Changing a minibinder against (S)-scoulerine 9-O-methyltransferase

The target is (S)-scoulerine 9-O-methyltransferase from rosids: MEGFDGSEYLSGWGLSMIAVQMALKAAMELNVFNIIANAGPNAQLSCVEIVSKIPTTNPNAAVALDRILRTLTFNSILTASLRPCKDGTTIKQERTYGLTPKSCSPSDRQR

The starting design is a 74-residue minibinder: PMSADEREREIERRIRFLQRVQARVMRSGGRPVSDAELRRMMREVGITDPDDIRLMLIIGRALARAVRRPVLAQ

The two are predicted to dock like this:
């Protein structure tokens, strides 16, 4: 316990909120939100691009970051999109993450 | 460049803000949190830099929505 008010759970505590809190703290420690924000107001960065801005080459950091990004995206704290990328001779899609919805987000299917 | 101590204090302020947002949503039974409330909570923990306020407002709104509807399965 990190000096939180440990008595705030009255009823129905969700395991998902513990995971979200841990992911938020880890993202703050890794500077994820600032990295994305510094790339521009509507920036969308891949995990590789975010890792490249963290001062470490430890591959364990990249694996941990992937879990953090997916957790925050699953809980709608980050937005995610797919973009084309080349992997050798194959065109495949990579996931990118941002702080704000893209301009063609939830209502674009109806227009 | 920011010192390690300054960065640690910055992270602590941001985490305290997010904890206040979660507590406020849980205490109120999920009532939405206004931007004015978010800004007040930032002031209470000492977040005053305009760029930090802008960033943490985005994150605070998202956290408040997540706490209201903690859905992990989609």
């Amino acid at each position: 316990m990190e000096g939180f008010d440990g008595s705030e759970y009255l009823s129905g505590w969700g395991l998902s909120m513990i995971a979200v809190q841990m992911a938020l703290k880890a993202a703050m420690e890794l500077n994820v939100f600032n990295i994305i924000a510094n790339a521009g107001p509507n920036a969308q960065l891949s995990c590789v691009e975010i890792v490249s801005k963290i001062p470490t080459t430890n591959p364990n950091a990249a694996v941990a970051l992937d879990r953090i990004l997916r957790t925050l995206t699953f809980n709608s704290i980050l937005t995610a999109s797919l973009r084309p990328c080349k992997d050798g001779t194959t065109i495949k899609q990579e996931r990118t993450y941002g702080l704000t919805p893209k301009s063609c987000s939830p209502s674009d299917r109806q227009r | 460049p920011m010192s390690a101590d300054e960065r640690e204090r910055e992270i602590e302020r941001r985490i305290r803000f997010l904890q206040r947002v979660q507590a406020r949503v849980m205490r109120s039974g999920g009532r939405p949190v206004s931007d004015a409330e978010l800004r007040r909570m930032m002031r209470e923990v000492g977040i005053t830099d305009p760029d930090d306020i802008r960033l943490m407002l985005i994150i605070g709104r998202a956290l408040a929505r997540a706490v209201r509807r903690p859905v992990l399965a989609q």

All structures and effects on binding here are a prediction model's estimates, not measurements.

Round 1 tries R14E/Q22E/M26V/V71I. In the binder's first helix, R14 rests on target M28 and hydrogen-bonds to N34, while Q22 hydrogen-bonds to target Q21. Binder M26 and V71 have no lasting contact. Edited this way, the binder is predicted to bind far less strongly. No reliable pose emerges, possibly because two polar contact residues turn acidic at once.

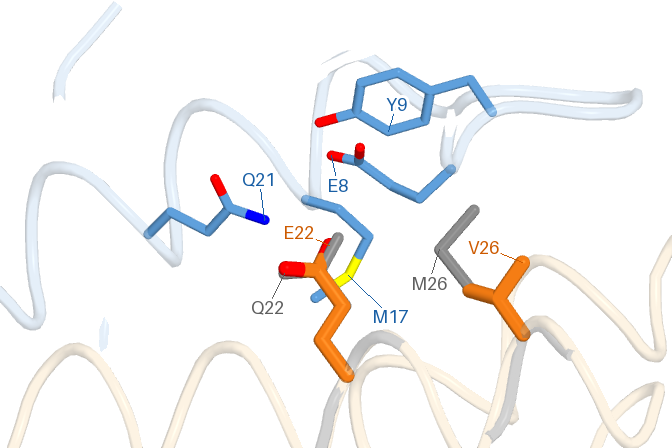
Q22E and M26V, overlaid on the earlier pose near target E8, Y9, M17 and Q21, with old side chains gray, new ones orange and target residues blue. These views use one predicted model apiece and draw its polar contacts as dashes; only those that persist from model to model count as bonds in the text.

Round 2 makes L55F in the third helix, where the leucine sits against target F33. Under this change, the modelled interface becomes much weaker. The binder cannot be placed with confidence, which suggests that a rigid ring fits poorly here despite being hydrophobic.

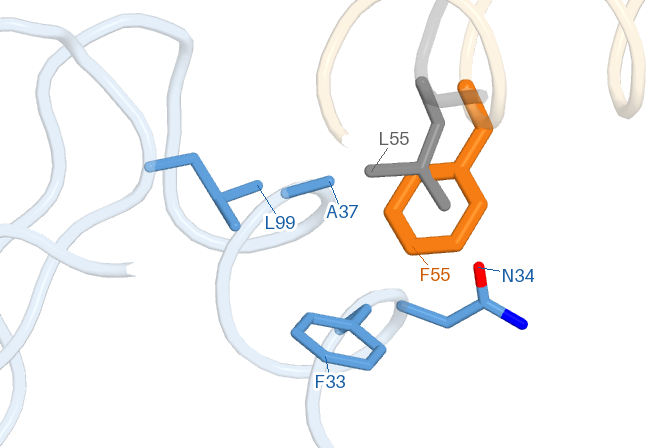
L55F beside target F33, N34, A37 and L99.

Round 3 combines R7Q/R14E/Q19E/A62M. Binder R7 hydrogen-bonds to the backbone of target M28, R14 meets target M28 and N34, A62 touches target I77, and Q19 has no regular partner. Predicted recognition is far poorer, with no settled pose. Losing both arginines' hydrogen bonds may contribute.

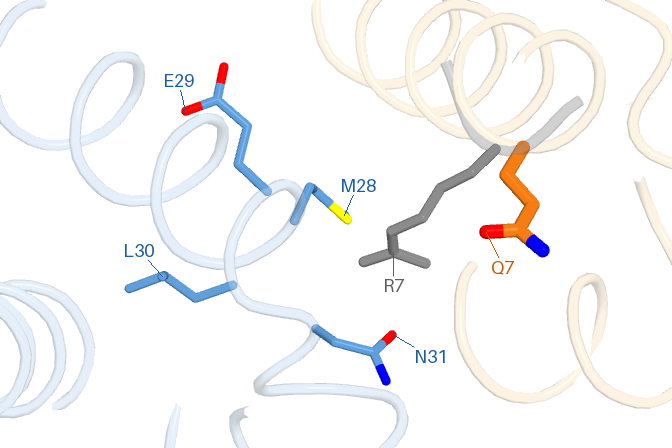
R7Q, overlaid on the earlier pose, with target M28, E29, L30 and N31.

Round 4 tries I11V/Q19A/A62G/L72G. Binder I11 lies on target M28 and E29, A62 meets target I77, L72 grazes target S16, and Q19 is free. The set is computed to be strongly affinity-reducing. There is no dependable pose, perhaps because two flexible glycines destabilize the third helix.

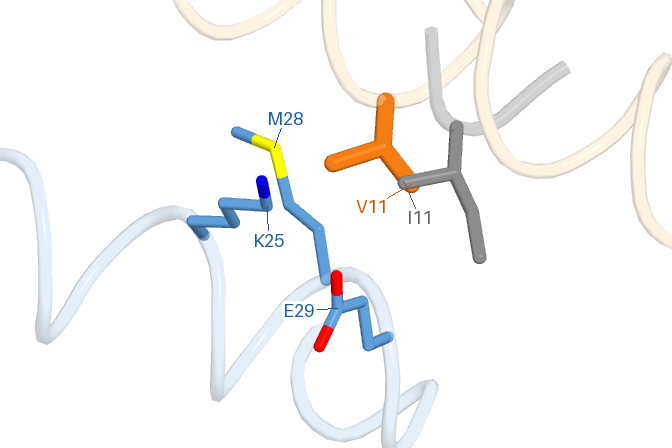
I11V near target K25, M28 and E29.

Round 5 makes Q19Y/Q74E at two positions without consistent target contact. With these changes, the binder is expected to bind less strongly. Y19 now leans on target Q21 and E74 stays unengaged, so the contacts do not explain the loss.

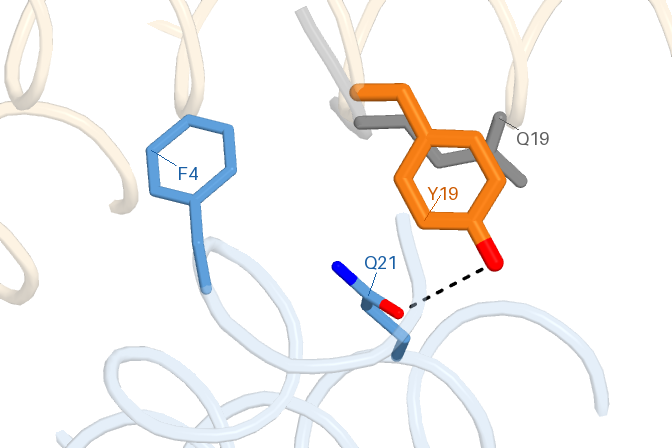
Q19Y with target F4 and Q21.

Round 6 tries R14I/I15E, replacing the arginine at target M28 and N34 and the isoleucine against target K25. The predicted interface becomes far weaker, and placement is uncertain. Glutamate could in principle pair with lysine, but position 15 may need to cover the lysine's hydrocarbon stem instead.

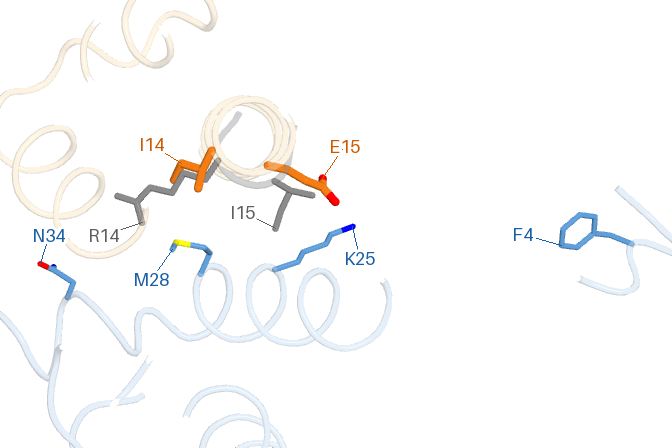
I15E and R14I near target F4, K25, M28 and N34.

Round 7 pairs R7E/A66L. Binder R7 bonds to the target's M28 backbone, and A66 just brushes target N75. Modelled recognition is much poorer, without a trustworthy pose. Glutamate cannot donate that hydrogen bond and might be repelled by target E29, though the two changes are not separated.

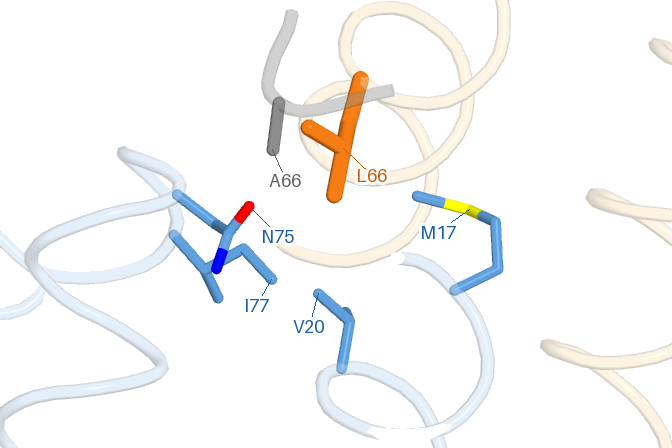
A66L among target M17, V20, N75 and I77.

Round 8 makes R7G alone, removing the side chain that reaches the target's M28 backbone. The prediction is reduced affinity. G7 holds no stable contact, and both the lost bond and glycine's low helix propensity could matter.

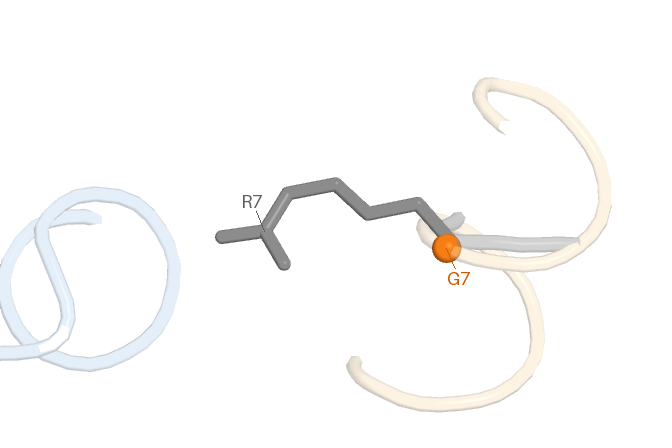
R7G, with the old binder overlaid on the new pose and no target residue near enough to draw.

Round 9 tries V71K/A73W near the binder's C-terminus, where neither residue steadily meets the target. This variant is predicted to bind about as strongly as the start. The pose shifts and W73 settles on target G12 and W13, while K71 stays free. The added contact apparently brings no net benefit, and the starting design remains the best so far.

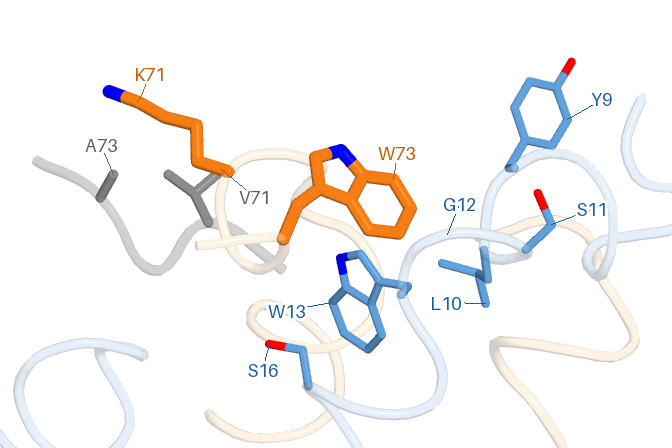
A73W and V71K, with the old binder overlaid on the new pose, near target Y9, L10, S11, G12, W13 and S16.

Round 10 makes L18Y, at a leucine resting on target L24. The computed interface becomes much weaker. No convincing pose remains, probably because tyrosine is too bulky or polar for this hydrophobic spot.

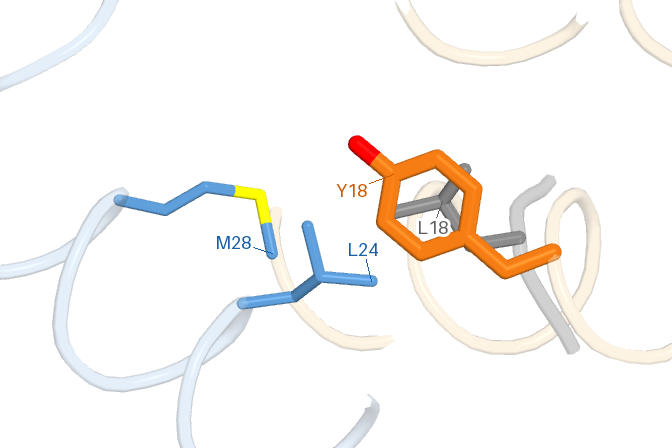
L18Y beside target L24 and M28.

Round 11 makes I59F, where the isoleucine contacts target F33. Recognition is predicted to be far poorer, and the binder finds no clear placement. As at position 55, the surface around target F33 seems to prefer an aliphatic partner to another ring.

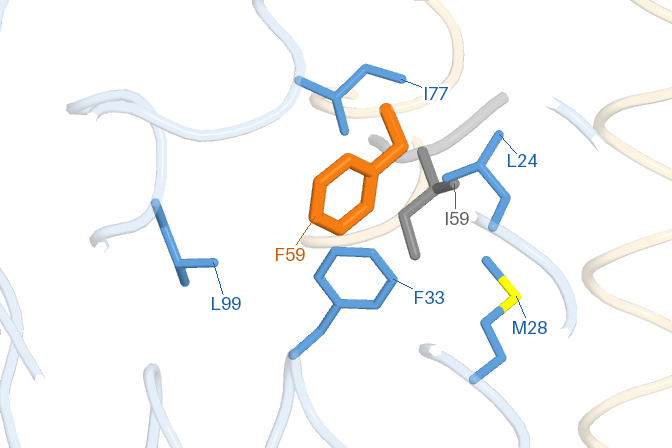
I59F among target L24, M28, F33, I77 and L99.

Round 12 tries I11T/R14Q. Binder I11 covers target M28 and E29, and R14 touches target M28 while bonding to N34. The pair is predicted to enhance affinity and is carried forward. T11 and Q14 keep the packing, but the bond to N34 goes. The pose shifts, binder L55 gains target N34, and binder R7 loses its backbone bond. Smaller, neutral polar side chains may let the helices seat better, though neither change can be credited alone.

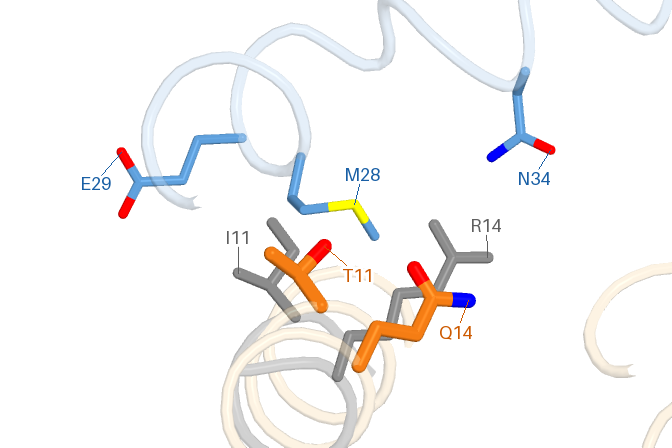
I11T and R14Q with target M28, E29 and N34.

Round 13 adds Q19M/L55V/I59Q/A62H to that design. Binder Q19 skims target Q21, L55 contacts target F33, N34 and L99, I59 meets target F33, and A62 meets target I77. So edited, the binder is expected to bind far less strongly, and the set is dropped. The pose is unresolved, plausibly because the third helix's hydrophobic face becomes more polar and changes shape.

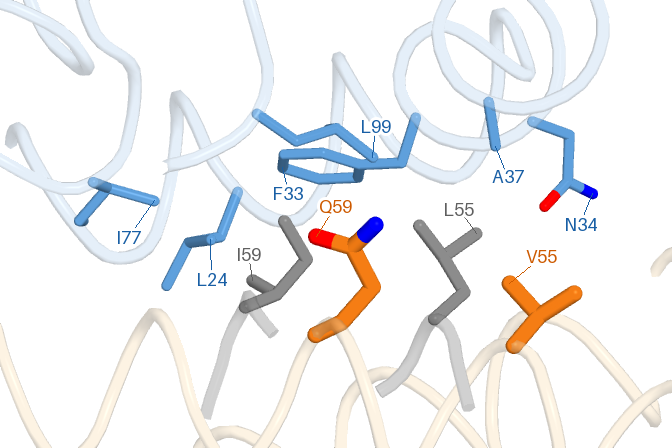
I59Q and L55V near target L24, F33, N34, A37, I77 and L99.

Round 14 makes D52Q, at a third-helix aspartate with no persistent contact. The modelled interface becomes much stronger, making this the best design so far. Q52 hydrogen-bonds to target N34, the former partner of binder R14. The longer, neutral amide probably reaches where aspartate cannot, and removing the charge may also help.

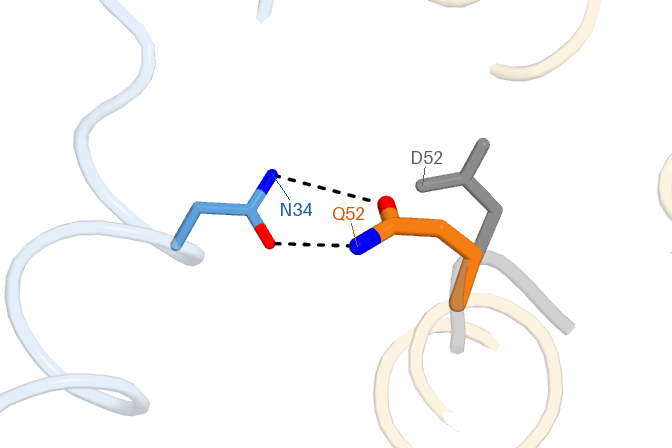
D52Q with target N34.

Round 15 tries M56L/I58V, where M56 lies against target M28 and I58 against target L99. Predicted recognition is much poorer, so neither change stays. L56 only grazes target M28, and V58 scarcely reaches target L99 and T100. These conservative swaps seem to give up reach and bulk that the packing needs.

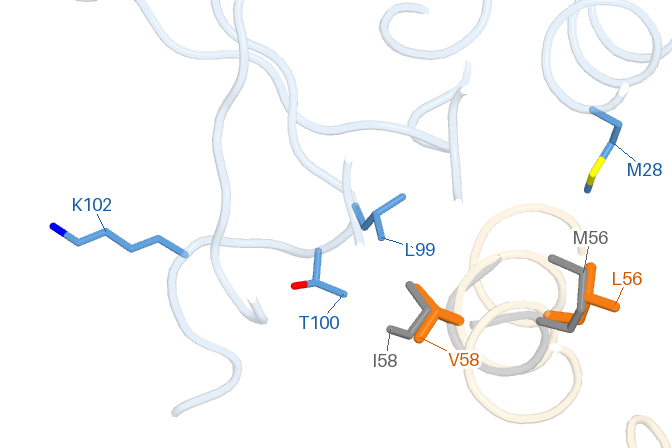
I58V and M56L near target M28, L99, T100 and K102.

Round 16 pairs I15V/V67W. Binder I15 touches target K25 and M28, and V67 touches target M17. The pair is computed to reduce affinity sharply and is set aside. V15 keeps the same partners, W67 adds target V20, and binder M26 reaches target M17 as the pose shifts. The contacts alone do not explain the loss, though tryptophan may push the binder into a poorer fit.

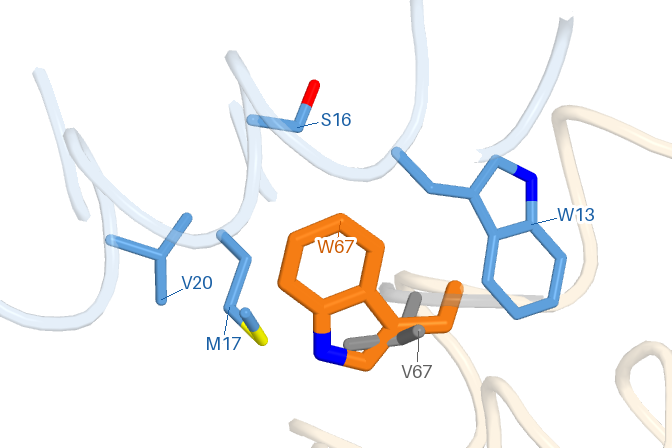
V67W, with the old binder overlaid on the new pose, near target W13, S16, M17 and V20.

Round 17 tries L18M/R61K/L63T/R69Q. Binder L18 sits on target L24 and M28, L63 on target L24, R61 brushes target K102, and R69 is unengaged. This binder is predicted to bind far less strongly and is not kept. It docks differently: M18 meets target V20 and I77, T63 meets target A26 and I68, and Q69 makes a backbone hydrogen bond with target N58. Binder K61 lies against target E29 and the like-charged K25. Replacing both leucines around target L24 may remove an anchor for the earlier pose.

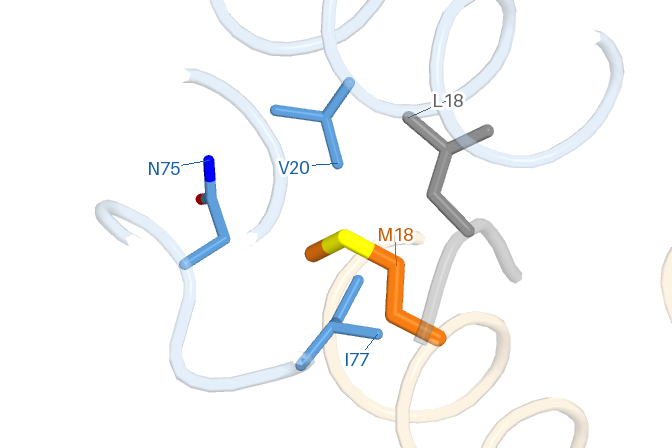
L18M, with the old binder overlaid on the new pose, near target V20, N75 and I77.

Round 18 combines I15M/L63F/A66L/P70R. Binder I15 contacts target K25 and M28, L63 contacts target L24, A66 lightly touches target N75, and P70 has no regular partner. The predicted interface becomes stronger, and all four changes are kept. M15 adds target Q21 and L24, F63 adds target M17 and I77, and L66 covers target M17, V20 and N75. R70 lies along target W13 and M17 and hydrogen-bonds to S16 and N75. Elsewhere, binder R7 gains target N31, R69 bonds to the target's N75 backbone, and V67 leaves target M17. The larger side chains probably fill unused space, and removing proline may steady the helix, but no single change is isolated. A66L also appears in round 7, so its value may depend on what accompanies it.

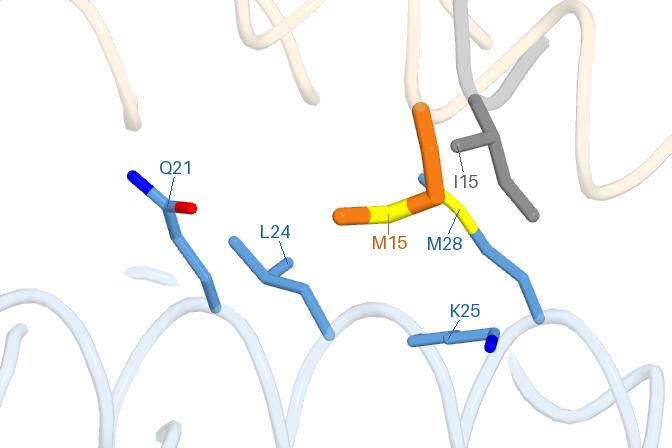
I15M with target Q21, L24, K25 and M28.

The best design overall carries I11T/R14Q/I15M/D52Q/L63F/A66L/P70R, has a confidently modelled interface, and is predicted to bind far better than the start: PMSADERERETERQMRFLQRVQARVMRSGGRPVSDAELRRMMREVGITDPDQIRLMLIIGRAFARLVRRRVLAQ

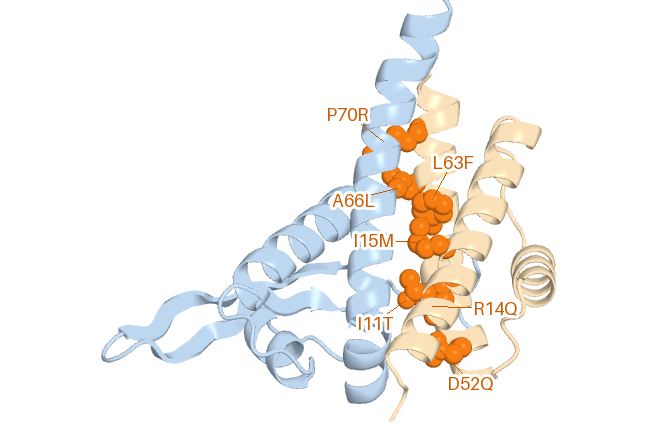
The whole final complex, with the target pale blue, the binder pale orange and side chains that differ from the start as orange spheres.

For this target, the predictions favor two helices presenting a closely fitted hydrophobic face. Binder M15, L18 and M56 suit the patch around target L24 and M28, while aliphatic L55, I58 and I59 suit target F33 and L99. Binder A62 stays small against target I77, and F63 and L66, favored as part of a group, extend the face toward target M17 and V20.

Around that face, the predictions favor polar side chains. The clearest case is Q52 bonding to target N34. Neutral T11 and Q14 work together beside target M28, and arginines at 7, 69 and 70 supply hydrogen bonds to target N31, N75 and S16. The predictions argue against aromatic rings at binder positions 18, 55 and 59, glycine at 7, and shortening 56 and 58 together. On evidence from combined changes only, they also disfavor acidic residues along the first helix's contact face, polar residues at 59 and 63, and tryptophan at 67.